The starting design was an 81-residue helical minibinder set against a MoaD/ThiS family protein from Flavobacteriales.

Target sequence: MKLVVKYFGAIAEYLEMSEEHWELEVSSSMQVREVLESRHPGLKEFTYAVSVNRKLSDVLTDSEENVEIAVLPPFAGG

Starting binder: MSEEEEEEEEELLRLLAIWIKTMMELDLRSGADPEEIMERAKKQVHAFVKSMGAEEIGEKVDKLLEKFREYLEKLAEELAA

Predicted starting complex, target first:
Amino acid sequence: MKLVVKYFGAIAEYLEMSEEHWELEVSSSMQVREVLESRHPGLKEFTYAVSVNRKLSDVLTDSEENVEIAVLPPFAGG
Amino acid sequence: MSEEEEEEEEELLRLLAIWIKTMMELDLRSGADPEEIMERAKKQVHAFVKSMGAEEIGEKVDKLLEKFREYLEKLAEELAA
């Protein structure tokens, strides 16, 4: 599975990046937040919403080869 | 516009509404200035929509943000009470 992960606002500033490309093996389903926070432990300090292919979702499944993830933080710096 | 395109637009607007509402509330409760929240939300939501290739819904995004300005002002008043 190939992921395009997009970061916005304060999270993009923290990571000093707005976009990241991953390859990940998903055998059944995985929690998106666990994957994100495993890669970037500092995300545990943020409140954020996650979209998967433009829909609110908490899980990655093995149903698609290419997936777009957006990490959506507070606007003003909470 | 096809039925599939209308459904995708509606899903995106629903995502935006949840993102905006949830994060504006968090920012306000954290002490951020309502005008700053609105200014940053407008920039960040439009940047998000552009990154998703959905710039055509920009007018609907502006209307959505204006509704949330009213909501944010009411919430700020309640928190000050």
């Amino acid at each position: 599975m190939k992921l395009v992960v997009k970061y916005f606002g304060a999270i993009a500033e923290y990571l000093e990046m707005s976009e990241e490309h991953w390859e990940l093996e998903v055998s059944s389903s995985m929690q998106v937040r666990e994957v994100l926070e495993s890669r970037h432990p500092g995300l545990k300090e943020f409140t954020y919403a996650v979209s998967v292919n433009r829909k609110l979702s908490d899980v990655l499944t093995d149903s698609e080869e290419n997936v777009e993830i957006a990490v959506l933080p507070p606007f003003a710096g909470g | 516009m096809s039925e599939e395109e209308e459904e995708e637009e509606e899903e995106l607007l629903r995502l935006l509404a949840i993102w905006i509402k949830t994060m504006m509330e968090l920012d306000l409760r954290s002490g951020a200035d309502p005008e700053e929240i609105m200014e940053r939300a407008k920039k960040q939501v439009h940047a998000f929509v552009k990154s998703m290739g959905a710039e055509e819904i920009g007018e609907k995004v502006d209307k959505l943000l204006e509704k949330f300005r009213e909501y944010l002002e009411k919430l700020a008043e309640e928190l000050a009470a």

Its first two helices formed the interface. Binder W19, M23, M24, D27, R40, A41, Q44 and V45 surrounded F75 in the target's C-terminal tail, while binder L15, I18, F48, S51 and M52 lay against the neighboring strands and loops. Nothing here was measured: every structure, contact and outcome was computed.

## Design 1

L15→A + M23→L + A41→V + Q44→K altered both helices. L15 had touched target S51, R54 and L56; the others met target F75, with Q44 hydrogen-bonding to its backbone. The calculation strongly disfavored the design and found no reliable pose. Lost packing at 15 or crowding at 41 may have contributed.

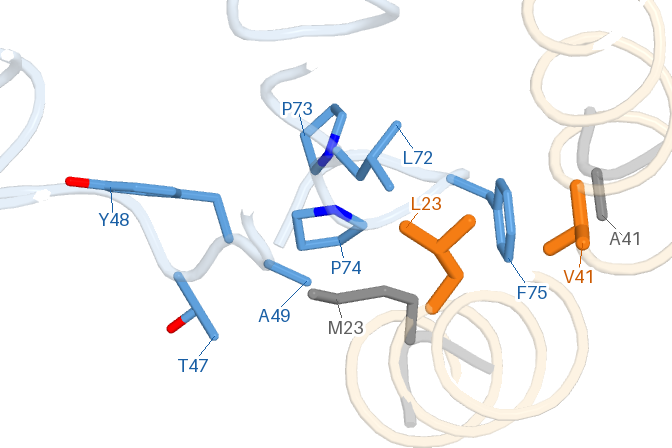
M23→L and A41→V overlaid on the earlier pose near target P73–F75, with old side chains gray, new ones orange and target residues blue. In every panel, a dashed line is a polar contact in that particular model; the discussion ignores those that don't recur across predictions.

## Design 2

In E11→D + I20→F + M24→Y + F48→Y, the first two positions had only grazed the target, whereas M24 met target F75 and F48 met target F8 and L72. This combination was disfavored. Its placement was uncertain, perhaps because the larger aromatics fitted poorly.

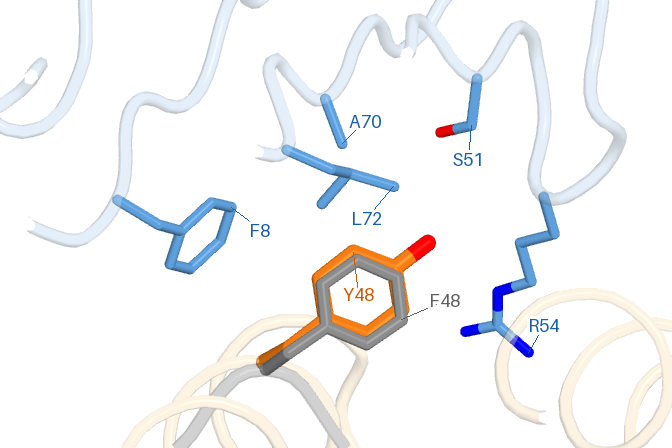
F48→Y near target F8, A70 and L72.

## Design 3

E11→D + L15→K + M52→E changed residues around target R54, which E11 brushed and both L15 and M52 rested against. The result was strongly disfavored, with no dependable pose. Burying charges where nonpolar side chains had sat was a plausible cost.

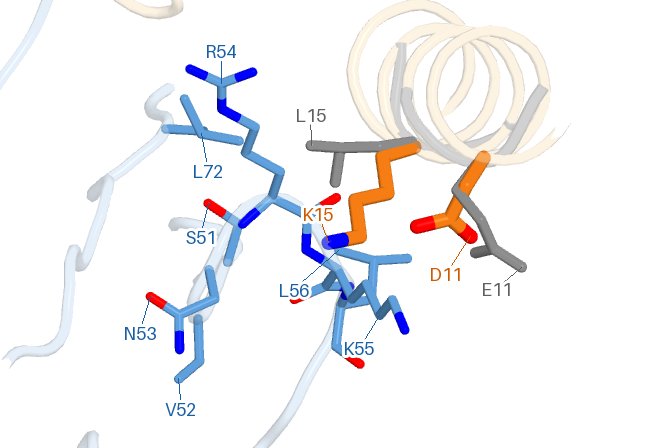
L15→K and E11→D overlaid on the earlier pose beside target S51–L56.

## Design 4

M23→E + A41→M + F48→M replaced two residues touching target F75 and the ring covering target F8 and L72. The calculation strongly disfavored it and could not place the binder with confidence. Glutamate probably suited the tail's nonpolar rings poorly, though its effect was not isolated.

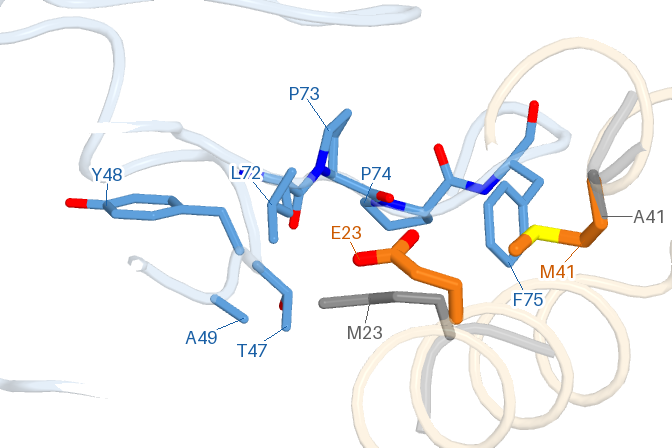
M23→E and A41→M overlaid on the earlier pose near target Y48 and P73–F75.

## Design 5

Next came I20→V + D27→Y + A32→V + R40→L. D27 had hydrogen-bonded to the backbone of target F75 and A76, R40 lay against both, and I20 and A32 made glancing contact. The design was disfavored. It docked differently, with Y27 bonding to the target P73 backbone and V32 and L40 reaching target L56. The aspartate may have helped set the original orientation.

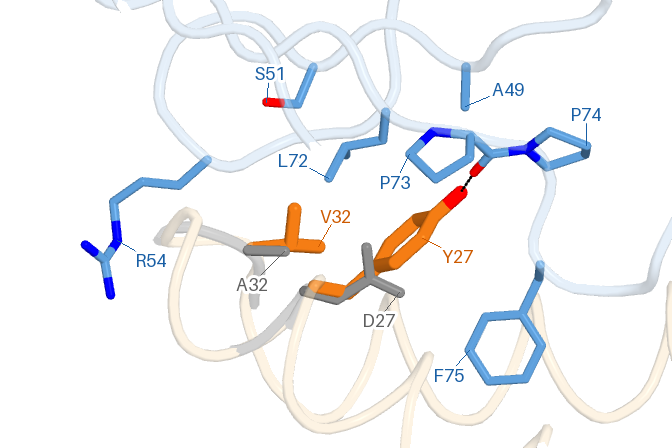
D27→Y and A32→V near target A49, L72 and F75, with the old binder overlaid on the new pose.

## Design 6

I20→L + L26→F + D27→H + F48→W changed the same aspartate, along with I20 near target F75, L26 on target T47 and P74, and F48 on target F8 and L72. It was strongly disfavored, and no trustworthy pose emerged. Histidine may have been unable to reproduce the aspartate's hydrogen bonds.

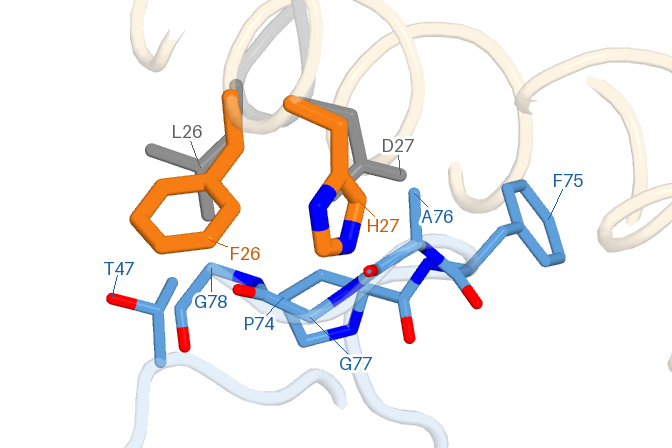
D27→H and L26→F overlaid on the earlier pose beside target T47 and P74–G78.

## Design 7

I18→L + W19→Y + D27→S + A41→W involved I18, on target L56, and three neighbors of target F75. W19 also hydrogen-bonded to the target P73 backbone. Strongly disfavored by the calculation, this design lacked a clear pose. It probably disturbed the bonds to the tail while crowding position 41.

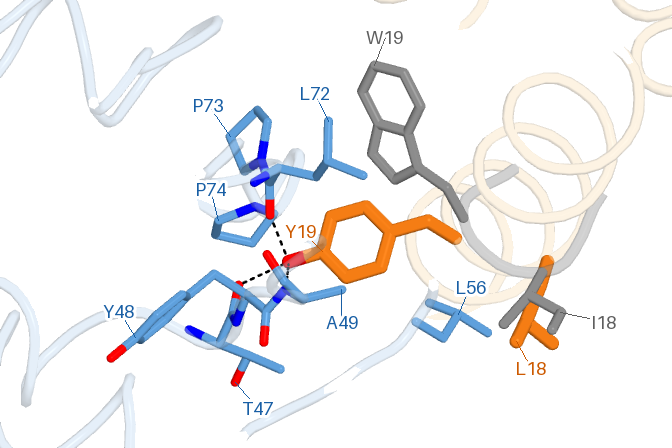
W19→Y and I18→L near target L56, L72 and P73.

## Design 8

I18→Y + D27→M + R40→E + Q44→R exchanged a contact with target L56 and three with target F75, including both side chains bonded to its backbone. The calculation strongly disfavored the set, leaving the start as the best design so far. The pose was unresolved; methionine was likely a poor substitute for a hydrogen-bond acceptor at 27.

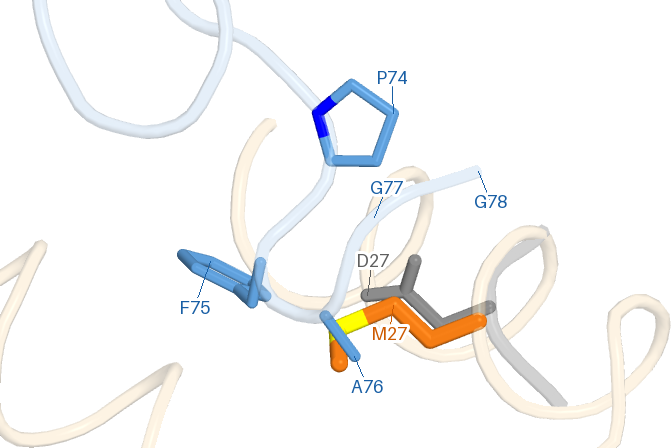
D27→M overlaid on the earlier pose beside target P74–G78.

## Design 9

Before L26→F + A32→Y + R40→G, L26 had touched target T47 and P74, loop residue A32 had grazed target A76, and R40 had leaned on target F75 and A76. The design was favored and became the best so far.

F26 kept the leucine's partners, and Y32 lay against target A76 and G77. G40 gave up most contact, and D27 lost its packing with target P74 and F75. The new rings may have covered the tail better, but no mutation could be credited alone.

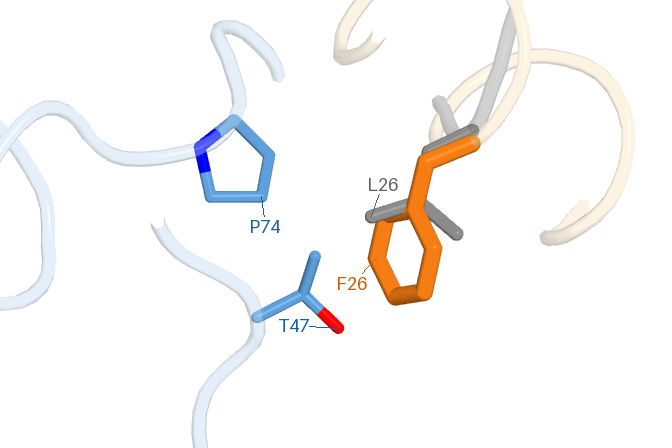
L26→F beside target T47 and P74.

## Design 10

I20→L + M23→G + I37→V + K43→R included a methionine spanning target T47–A49 and P73–F75. I20 touched target F75, I37 only skimmed the tail, and K43 had no consistent partner. The calculation favored these mutations, and all were carried forward.

L20 stayed on target F75, G23 and V37 made little contact, and R43 hydrogen-bonded to the target G78 backbone. D27 regained its packing, although Y32 left target G77 and V45 left target F75. Removing the methionine may have let the tail settle closer to D27.

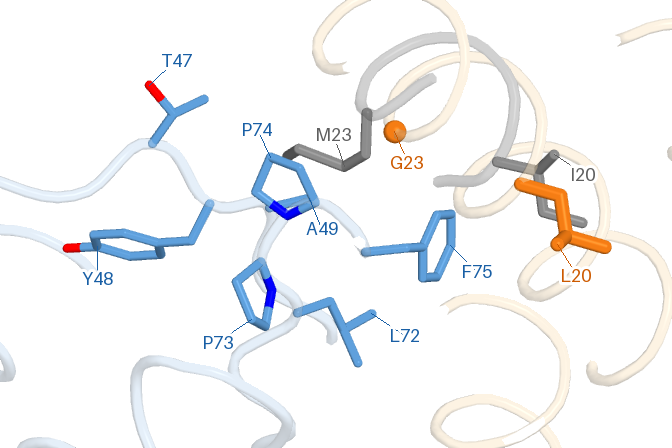
M23→G and I20→L near target T47–A49 and L72–F75.

## Design 11

E11→Q + L20→F + D27→A + R43→T changed the contacts of E11 with target K55 and L20 with target F75, plus two side chains bonded to the tail's backbone. This was strongly disfavored. No convincing pose remained, plausibly because alanine and threonine could not maintain those bonds.

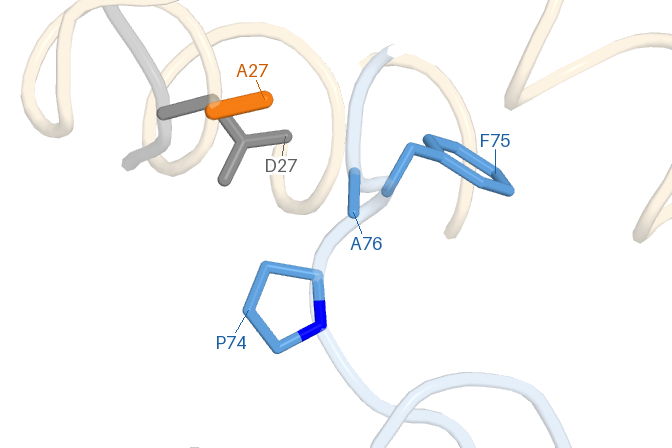
D27→A beside target P74, F75 and A76.

## Design 12

In L15→V + E36→Q + A41→N + S51→A, L15 had touched target S51, R54 and L56, E36 had brushed the tail, and A41 had met target F75. Binder S51 bonded to target K6 through both backbone and side chain. The calculation disfavored the design.

V15 traded target R54 for K55, and A51 lost the side-chain bond. Q36 and N41 only grazed target F75, which also lost its packing with binder W19, L20 and M24. A loosened pocket around that ring was a likely cause.

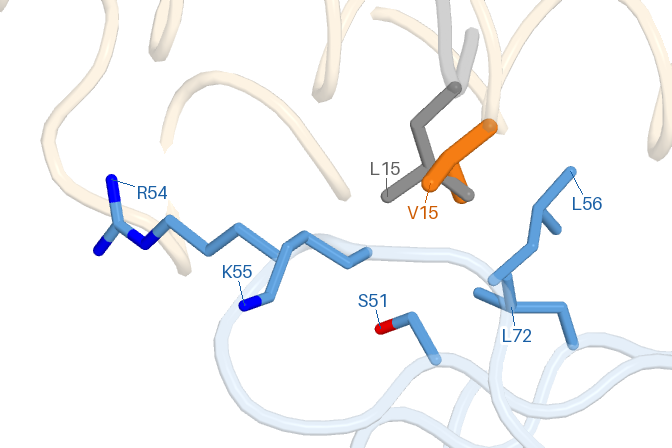
L15→V beside target S51 and R54–L56.

## Design 13

I18→Q + Q44→D + F48→L + K50→R replaced I18 on target L56, Q44 on target G9 and F75, and F48 on target F8 and L72; K50 had no lasting contact. Favored by the calculation, this became the best design so far.

Q18 still met target L56, D44 touched target F75 without the former hydrogen bond, and R50 stayed free. L48 kept only target F8, which binder W19 now reached too. The smaller leucine may have made room for the tryptophan.

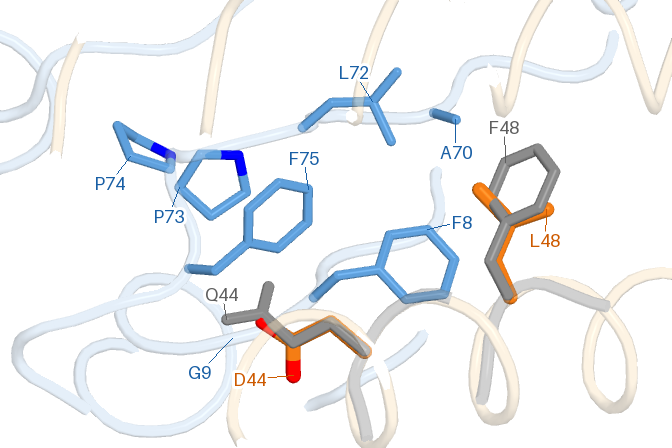
Q44→D and F48→L near target F8, G9, L72 and F75.

## Design 14

Of the residues changed by E6→R + T22→I + M24→G + H46→F, only M24 had a steady partner, target F75. The combination was favored and kept. G24 now just brushed that ring, I22 skimmed target L56, and R6 and F46 remained off the interface. Binder E11 gained contact with target R54, but these small changes did not clearly explain the gain.

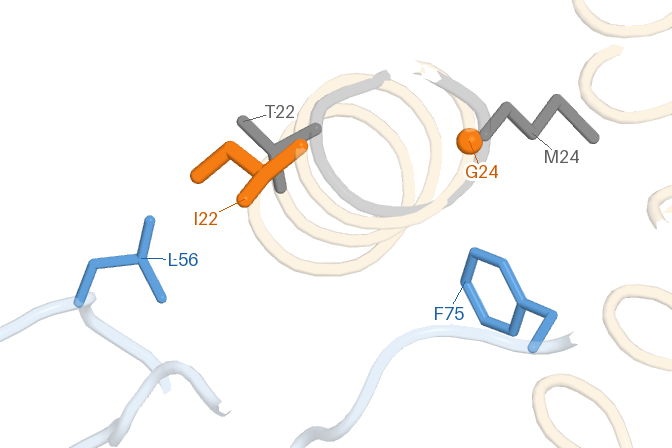
M24→G and T22→I near target F75 and L56.

## Design 15

L12→N + L20→I + F26→L changed a residue grazing target R54 and reversed two earlier mutations, at L20 on target F75 and F26 on target T47 and P74. The calculation strongly disfavored it.

The binder shifted: N12 had no stable contact, I20 scarcely reached target F75, and L26 lay on target Y48, A49 and P74. L15 lost its packing, and binder E11 and R14 approached like charges at target E68 and R54, despite a new salt bridge from E11 to target R54. Side-chain shape at 20 and 26 may have helped hold the first helix in place.

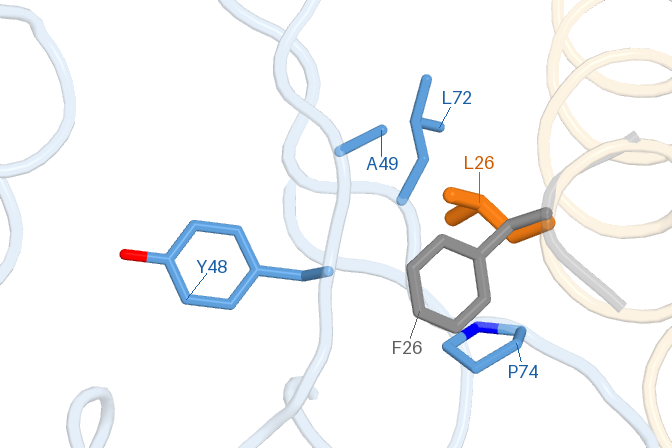
F26→L near target Y48, A49 and P74, with the old binder overlaid on the new pose.

## Design 16

D27→R + A41→V + A47→I + F68→E altered two residues lying against target F75. A47 had only brushed target F8, and F68, in the third helix, had grazed target F75. The design was strongly disfavored and could not be reliably placed. Arginine probably failed to replace the aspartate as an acceptor for the tail's backbone.

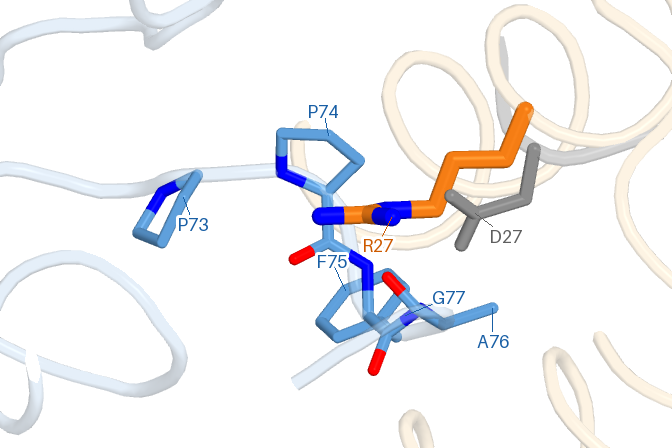
D27→R overlaid on the earlier pose beside target P73–G77.

## The best design and what the target wants

Design 14 was the best overall, strongly favored over the start, and combined the mutations of designs 9, 10, 13 and 14.

Final binder: MSEEEREEEEELLRLLAQWLKIGGEFDLRSGYDPEEVMEGAKRDVFALVRSMGAEEIGEKVDKLLEKFREYLEKLAEELAA

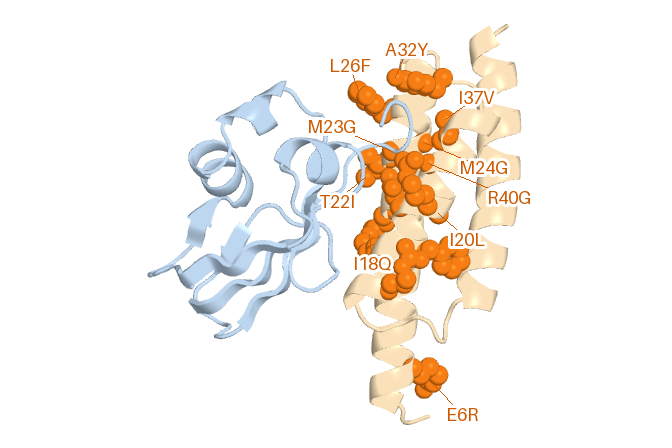
The final complex, with the target pale blue, the binder pale orange and side chains differing from the start as orange spheres.

Because mutations always came in groups, preferences at single positions remained inferences. Above all, the predictions favored holding the target's tail by its backbone while enclosing its F75 ring. Binder D27 bonded to target F75 and A76, W19 to target P73, and R43, in the final model, to target F75. L20, A41 and D44 lay against that phenylalanine, with glycines at 23, 24 and 40 leaving room. Aromatic F26 covered target T47 and P74, and Y32 covered target A76 and G77.

Away from the tail, the favored arrangement put nonpolar L15 on target S51, R54 and L56, L48 on target F8, and M52 on target R54 and E68. Binder S51 supplied a hydroxyl for target K6, and acidic E11 formed a salt bridge with target K55.

The predictions argued against replacing D27, enlarging A41, or shortening or charging L15, since every such design was disfavored. So were those with phenylalanine at 20, a positive charge at 44 or a larger aromatic at 48. Added bulk was best received along the edge of the tail, at binder positions 26 and 32, with space left around target F75.